The starting design is a 67-residue minibinder that lays two helices against its target, a phospholipid N-methyltransferase from Cytophagales.

Target sequence: MGNKGTLLKELYTNISTTGAVTFSSKPLVDKMLSYAEFKGAKTIVELGGGDGSITTGIIERMDQDAVLFVFEVNKYFCDVLEKVYPQDNIKIINDSAANLDKYLDGGKADLIFSSLPFSLIDKPTRKEICEKSRDHLLTEGKFIQICYSYLLKYQFKNYFHKIDTHFTLKNFPPAFIMVCD

Starting design: MKKFKREAYKRFEKMDELQMEIKAKYTKAVFDGDEEKAEKYGKALLQIVADYNEFERDVEAVVEANQ

A model of the two together, with the target as the first chain:
Amino acid sequence: MGNKGTLLKELYTNISTTGAVTFSSKPLVDKMLSYAEFKGAKTIVELGGGDGSITTGIIERMDQDAVLFVFEVNKYFCDVLEKVYPQDNIKIINDSAANLDKYLDGGKADLIFSSLPFSLIDKPTRKEICEKSRDHLLTEGKFIQICYSYLLKYQFKNYFHKIDTHFTLKNFPPAFIMVCD
Amino acid sequence: MKKFKREAYKRFEKMDELQMEIKAKYTKAVFDGDEEKAEKYGKALLQIVADYNEFERDVEAVVEANQ
């Protein structure tokens, strides 16, 4: 545990006090993405790009002719992601997830992945993101969220027909993965 | 049925508070290298999640029976 354990403790304390999901370990990302069918998915959306951990996992799995839209409000994260992923089919969007429909050009997504800290997002914006996600998800599509609180399920029940909730110890802190359709 | 759903939600709130408390203890045990406590709290977390699932099934059964 040593110095690595001390660093992780400091990181965990900051995450716990903010309530934000700022780090997604590779095992967590792998688990989250395992619930998605990437074969044949043409349009993929990521809500909350962050440090790009989920973004990288999506790109490794998506078809070459698919398009990924990454919504991130933090310009610094966007600038980093744009340098790492300059490909035309990876669209890094420095805008609110509430505006996702503006970028889909009347289309819908096969997959929507989210790491948004909904508990920290004001109710009107949260409602708009959920409604836009529901309305722009294909019938066979899935909305997949990582989070720390079980209670988020009760907000999602207002928008999605089915919510499968999974739990994993393979992240610090341990996390829920909610698969919605 | 309105009262039943409100009381069910309060129960879920209490269970979520416990989950977050045990999660903090689990994470601290892992950071401290306390393998015995990490195992104890990890098992407790898994049990709490199973309890969520069981209670949710019970709530859904009551709601469905009243449709």

The binder's first helix runs from the target's Tyr150, Leu151 and Tyr154, past the loop around Pro174, to a helix near the target's N-terminus. The second covers the target's Phe167 and Phe176 and reaches its Lys153 and Lys157. Every structure and effect on binding here comes from computation, not experiment. Each change is made to the parent sequence, meaning the best binder so far, which stays in place until a design beats it.

If we introduce Asp32→Pro, at a first-helix position with no lasting target contact, should we expect the binder to improve? No, expect no meaningful difference. Proline makes no steady contact either, so the position probably matters little to the interface.

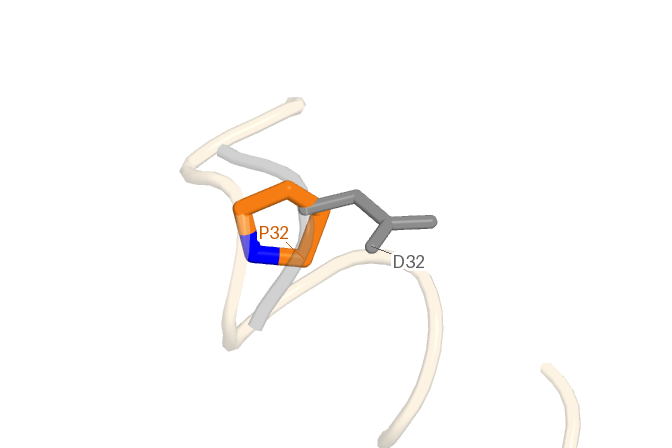
Asp32→Pro is shown with the old side chain gray and the new one orange; target residues, blue in close-ups, are too distant to appear. Only one of the repeated predictions is pictured each time, with dashes for its possible hydrogen bonds; the description keeps to bonds found in a majority of the models.

Would Phe12→Ser/Val30→Ala disrupt binding, given that Phe12 rests on the target's Tyr150 and Tyr154, and Val30 on its Phe172? No, predicted binding looks undisturbed. Serine touches and hydrogen-bonds to Tyr154, and alanine still reaches Phe172. A few contacts elsewhere disappear, perhaps offset by the serine's bond and a new one from the binder's Glu56 to Tyr154.

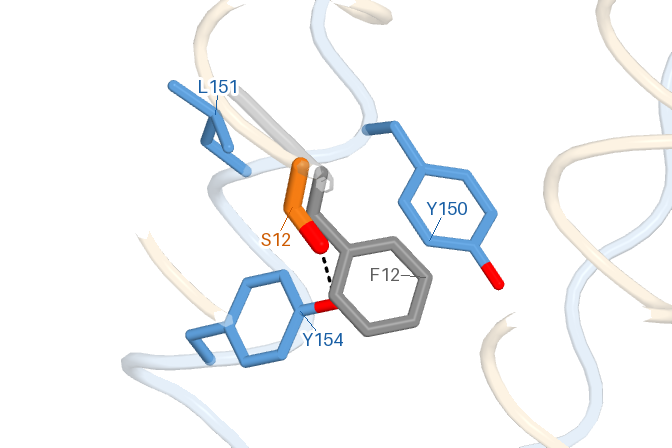
Phe12→Ser is shown beside the target's Tyr150, Leu151 and Tyr154.

Is Phe12→Tyr, altering the ring that lies on the target's Tyr150 and Tyr154, a neutral change? Yes, it is predicted to be neutral. Tyrosine keeps both contacts and adds a hydrogen bond to Tyr154, which may only repay the cost of taking its hydroxyl out of water.

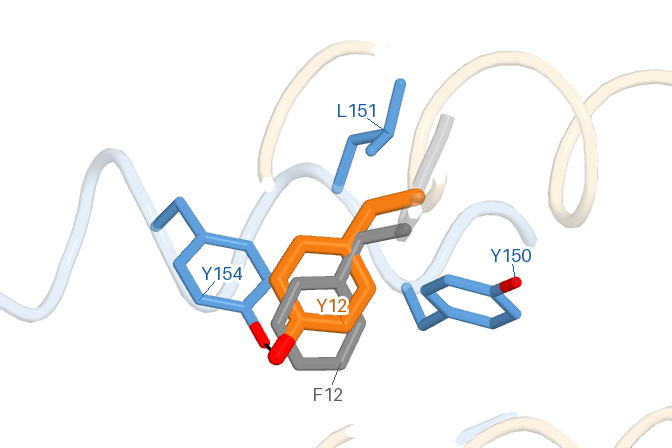
Phe12→Tyr is shown with the target's Tyr150, Leu151 and Tyr154.

The binder's Thr27 sits against the target's Tyr12; in your view, does Thr27→Tyr make the binder stick better? No, predicted binding is worse. The model cannot place this design reliably, so its contacts are unknown. A large ring may not fit where the small threonine does.

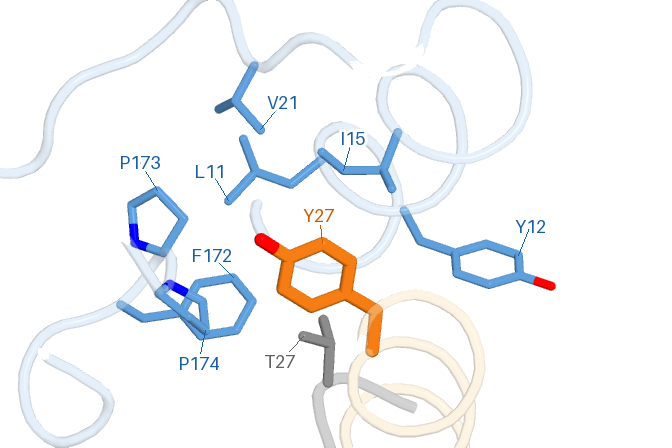
Thr27→Tyr is shown among target residues including Tyr12, Ile15, Phe172 and Pro174.

On the second helix, Tyr52 leans on the target's Tyr150, while Glu56 hydrogen-bonds to that tyrosine and forms salt bridges with the target's Lys153 and Lys157. Should we expect Tyr52→Arg/Glu56→Lys to improve the binder? No, expect a decline. No dependable binding arrangement emerges. Two positive side chains facing two lysines suggest repulsion, though neither change is tested alone.

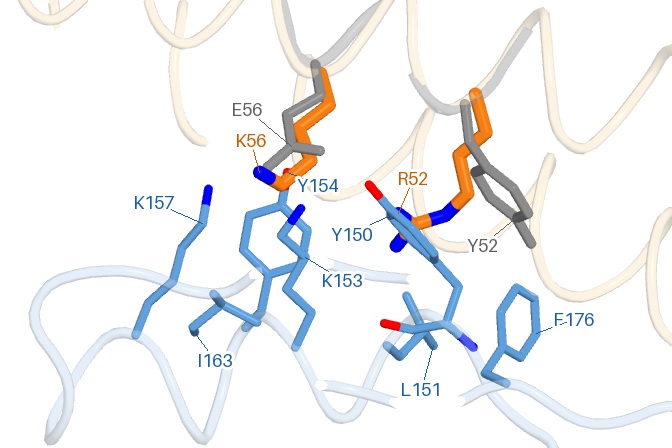
Tyr52→Arg/Glu56→Lys is overlaid on the parent's pose near the target's Tyr150, Lys153, Tyr154 and Lys157.

The binder's Asp16 touches the target's Ser149 and Leu151, and hydrogen-bonds to Ser149 and the backbone of Tyr150. Would Asp16→Phe disrupt binding? Yes, binding is predicted to suffer, and the binder's placement becomes uncertain. A phenyl ring cannot make those hydrogen bonds and may crowd the site.

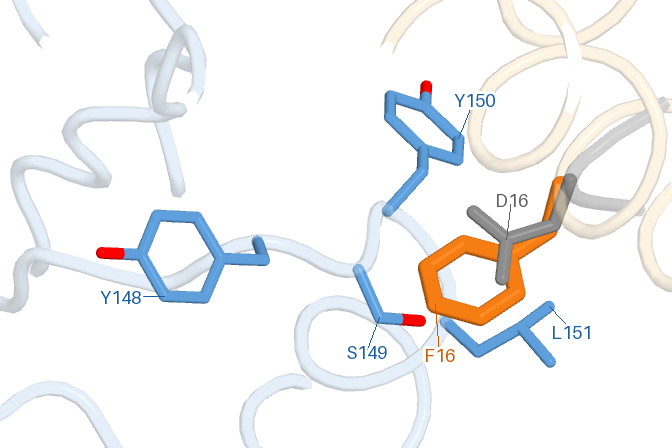
Asp16→Phe is overlaid on the parent's pose beside the target's Tyr148, Ser149, Tyr150 and Leu151.

Is Leu45→His neutral, where the second helix's leucine presses against the target's Phe167? No, it is computed to be detrimental. The modelled complex is too uncertain to inspect, but the more polar histidine is plausibly a poorer partner for this nonpolar surface.

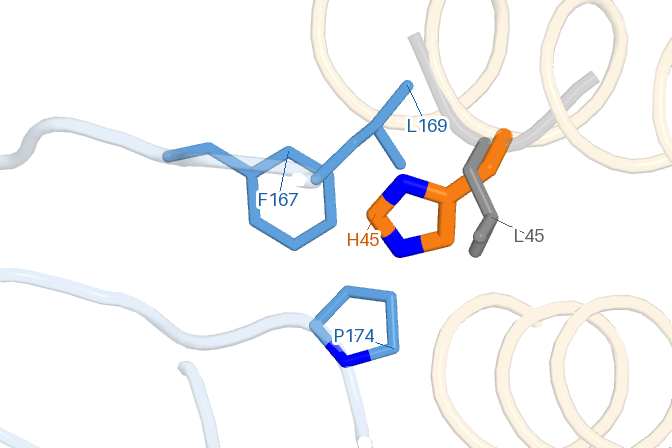
Leu45→His is overlaid on the parent's pose with the target's Phe167, Leu169 and Pro174.

The binder's Phe31 lies on the target's Leu8 and Lys9, and Glu56 engages the target's Tyr150, Lys153 and Lys157. Does Phe31→Tyr/Glu56→Lys make the binder stick better? No, it is expected to bind worse, and no trustworthy pose results. Both designs with Lys56 decline, which points toward charge repulsion without clearing Tyr31.

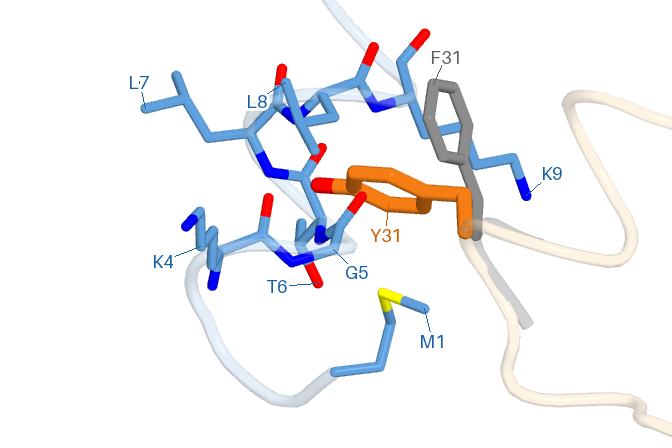
Phe31→Tyr is overlaid on the parent's pose near target residues including Lys4, Leu8 and Lys9.

If we introduce Tyr9→Ile, replacing a first-helix ring that meets the target's Leu151 and Tyr154, should the binder improve? No, expect a decline. With no reliable structure, one guess is that the shorter, branched isoleucine cannot span both partners.

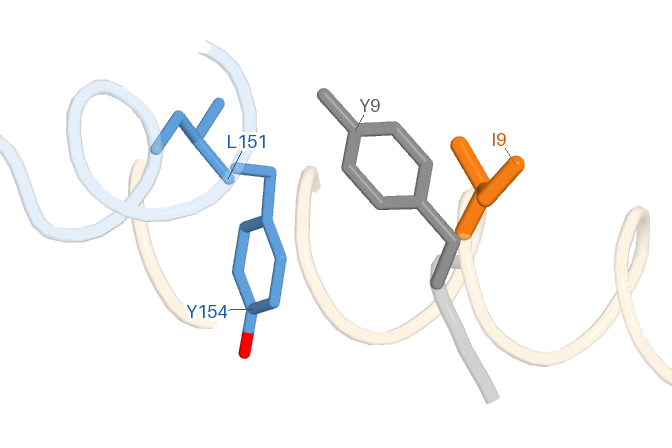
Tyr9→Ile is shown beside the target's Leu151 and Tyr154.

The binder's Gln19 hydrogen-bonds to the backbone of the target's Tyr148 and rests on its Phe176. Would Gln19→Ile disrupt binding? Yes, modelled binding weakens, and the pose is left in doubt. Isoleucine has no polar group to offer the backbone, which may explain the loss.

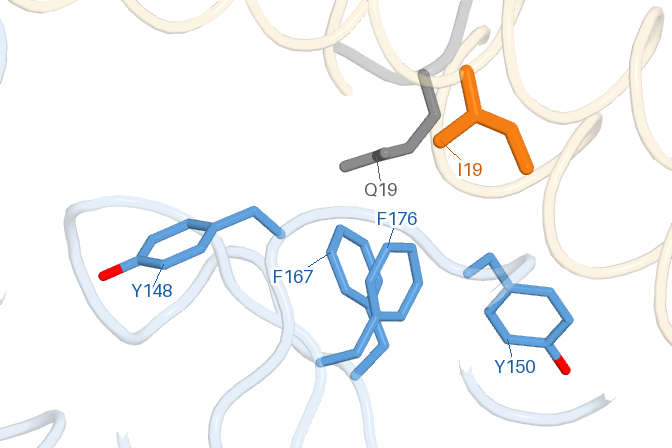
Gln19→Ile is shown with the target's Tyr148, Tyr150, Phe167 and Phe176.

Is Phe31→Ile neutral, at the ring that covers the target's Leu8 and Lys9? Yes, the prediction is about level. Isoleucine only grazes Leu8, suggesting that close packing at this edge contributes little.

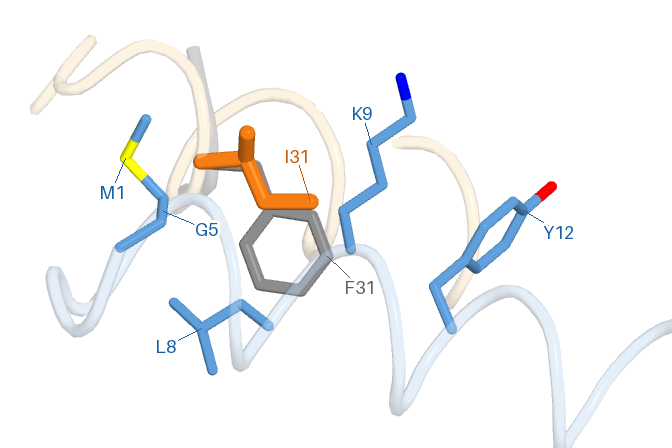
Phe31→Ile is shown near target residues including Leu8, Lys9 and Tyr12.

The binder's Phe12 contacts the target's Tyr150 and Tyr154, while Asn53, on the second helix, just brushes Tyr150. Would you say Phe12→Tyr/Asn53→Tyr makes the binder stick better? No, predicted binding stays roughly where it was. The binder's Tyr12 keeps both partners, and Tyr53 hydrogen-bonds to the backbone of the target's Thr165. Since Phe12→Tyr alone is neutral, Tyr53 seems to add little despite that bond.

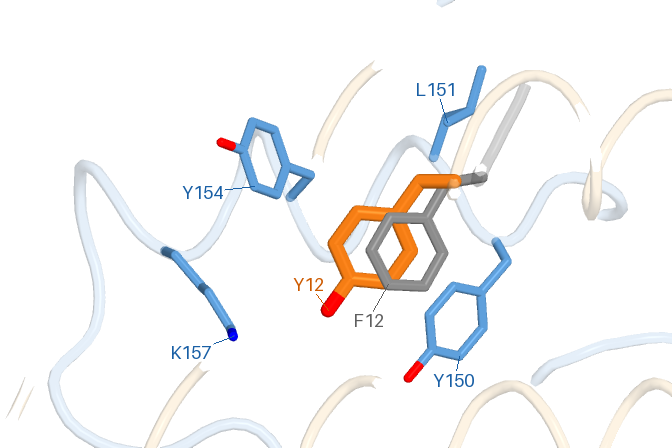
Phe12→Tyr is shown with the target's Tyr150, Leu151, Tyr154 and Lys157.

The binder's Tyr26 nestles against the target's loop residues Leu169 and Pro174. Should we expect an improvement from Tyr26→Trp? No, expect weaker binding. The model settles on no convincing pose, possibly because the broader indole fits the loop poorly.

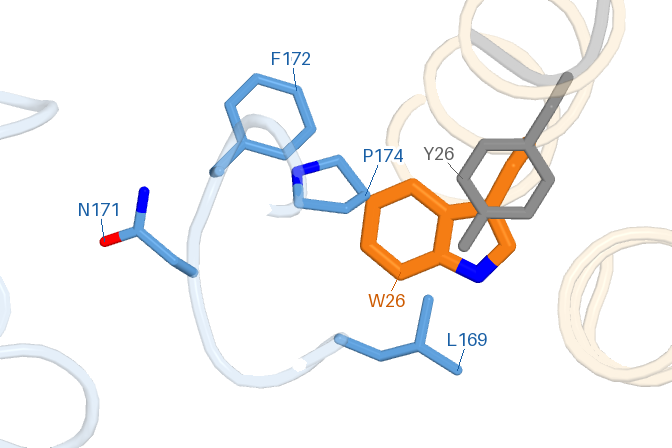
Tyr26→Trp is shown beside the target's Leu169, Asn171, Phe172 and Pro174.

Would Asp16→Glu disrupt binding, where aspartate holds the target's Ser149, Leu151 and Tyr150 backbone? No, binding looks undisturbed in the prediction. Glutamate keeps the hydrogen bonds and adds one to the Leu151 backbone, while the binder's Lys23 loses its bond to the target's Pro174 backbone. Set beside Asp16→Phe, this suggests that the carboxylate matters more than its exact reach.

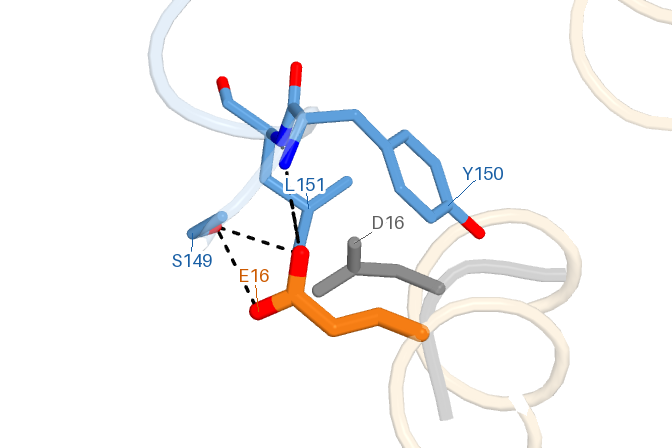
Asp16→Glu is shown with the target's Ser149, Tyr150 and Leu151.

Is Glu56→Asp neutral, given that glutamate hydrogen-bonds to the target's Tyr150 and pairs with its Lys153 and Lys157? No, it is predicted to be beneficial, and this design becomes the parent sequence. Aspartate keeps both salt bridges and hydrogen-bonds to the target's Tyr154 instead of Tyr150. The shorter side chain may deliver the same charge while giving up less flexibility on binding.

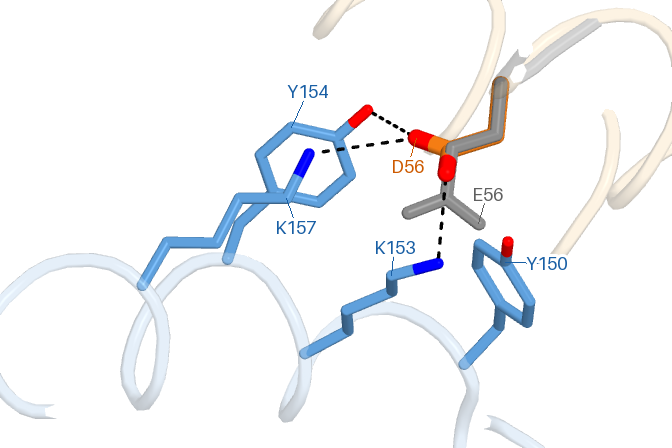
Glu56→Asp is shown among the target's Tyr150, Lys153, Tyr154 and Lys157.

The binder's Lys23 hydrogen-bonds to the target backbone at Tyr148 and Pro174 and lies along Pro173 and Pro174, while Val49 sits on the target's Phe167 and Phe176. Does Lys23→Glu/Val49→Glu make the binder stick better? No, computed binding is worse, with no credible placement. Glutamate cannot donate lysine's hydrogen bonds, and burying a charge against phenyl rings is costly, so either change could be responsible.

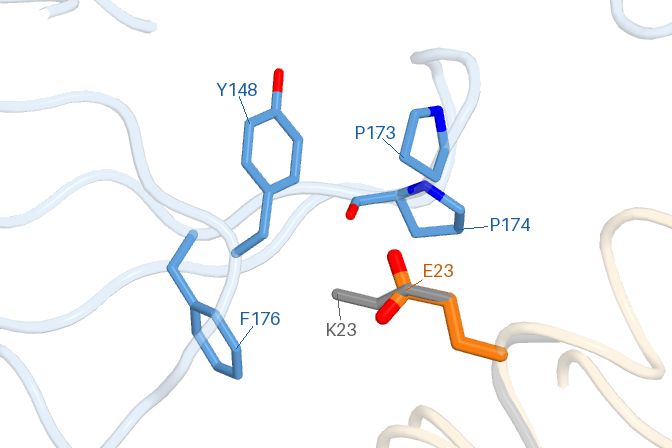
Lys23→Glu is overlaid on the parent's pose with the target's Tyr148, Pro173, Pro174 and Phe176.

If we introduce Asn53→Phe, where asparagine only skims the target's Tyr150 and Thr165, should we expect the binder to improve? Yes, a large improvement is expected, and Phe53 joins Asp56 in the parent sequence. The ring settles onto the target's strand residues Thr165, Phe167 and Phe176. Contacts elsewhere shift too: the binder's Met20 meets the target's Tyr148, and Lys23 loses its bond to the target's Pro174. Covering the nonpolar patch is the likely benefit. Tyrosine brings no such gain here, perhaps because its hydroxyl holds the ring differently, although that design also differs at positions 12 and 56.

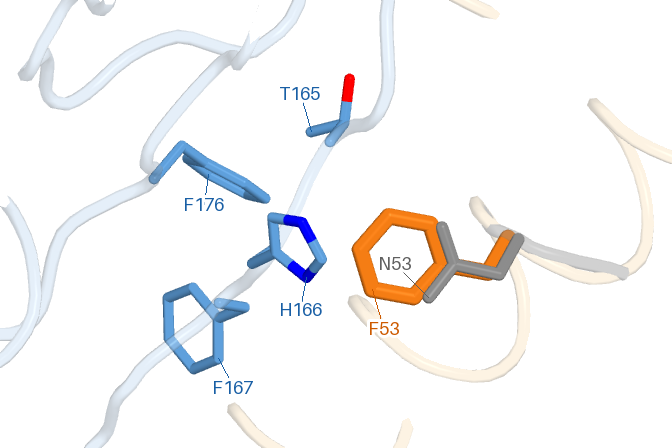
Asn53→Phe is shown with the target's Thr165, His166, Phe167 and Phe176.

The binder's Phe12 and Tyr52 now both touch the target's Tyr150 and Tyr154, with hydrogen bonds from the Phe12 backbone to Tyr150 and from Tyr52 to Tyr154. Would Phe12→Leu/Tyr52→Ile disrupt binding? No, it enhances predicted binding, and both changes are kept. Leu12 still meets both tyrosines, and Ile52 meets Tyr150. The binder's Phe53 now reaches Tyr150 too, Asp56 hydrogen-bonds to it, and Lys23 regains its bond to the target's Pro174. Smaller side chains may let their neighbours close in around Tyr150, but neither change can be credited alone.

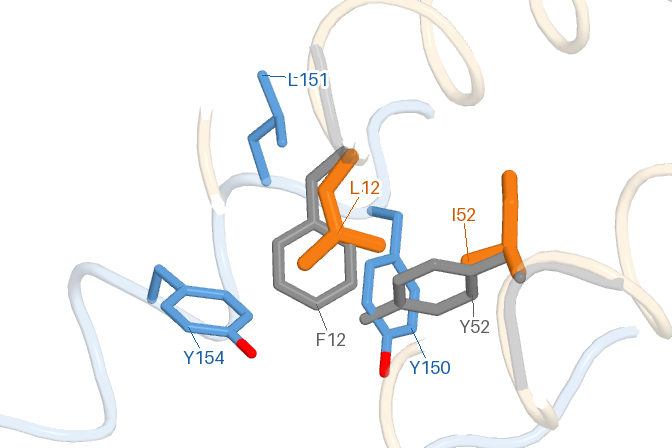
Phe12→Leu/Tyr52→Ile is shown beside the target's Tyr150, Leu151 and Tyr154.

The best design overall carries Phe12→Leu/Tyr52→Ile/Asn53→Phe/Glu56→Asp. It is predicted to bind far better than the starting design, and its interface is modelled with confidence.

Final design: MKKFKREAYKRLEKMDELQMEIKAKYTKAVFDGDEEKAEKYGKALLQIVADIFEFDRDVEAVVEANQ

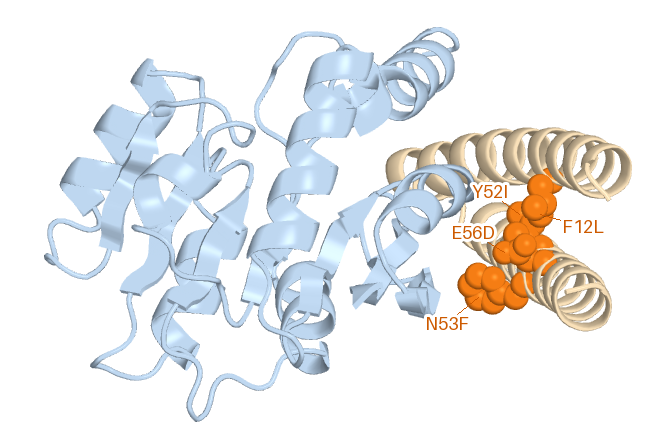
The whole final complex is shown with the target pale blue, the binder pale orange and the side chains that differ from the start as orange spheres.

Against this target, the predictions favor a nonpolar face on the second helix. The binder's Leu45, Leu46, Val49 and Phe53 cover the patch formed by the target's Phe167, Leu169 and Phe176, with phenylalanine at 53 giving the largest predicted gain. Position 56 does best with an acid, preferably aspartate, facing the target's Lys153, Tyr150 and Tyr154, while the binder's Glu60 pairs with Lys153 and Lys157. Leucine at 12 and isoleucine at 52 are favored together around the target's Tyr150.

On the first helix, the predictions favor keeping Tyr9 and Tyr26 for packing, a small residue such as threonine at 27, an acid at 16, and Gln19 and Lys23 near the target's Tyr148 backbone. Binder positions 12, 30, 31 and 32 are more forgiving. The changes to avoid are those associated with weaker predicted binding: positive charge opposite the target's Lys153 and Lys157, polar or charged groups on its phenylalanine patch, isoleucine at binder positions 9 or 19, and added ring bulk at 16, 26 or 27.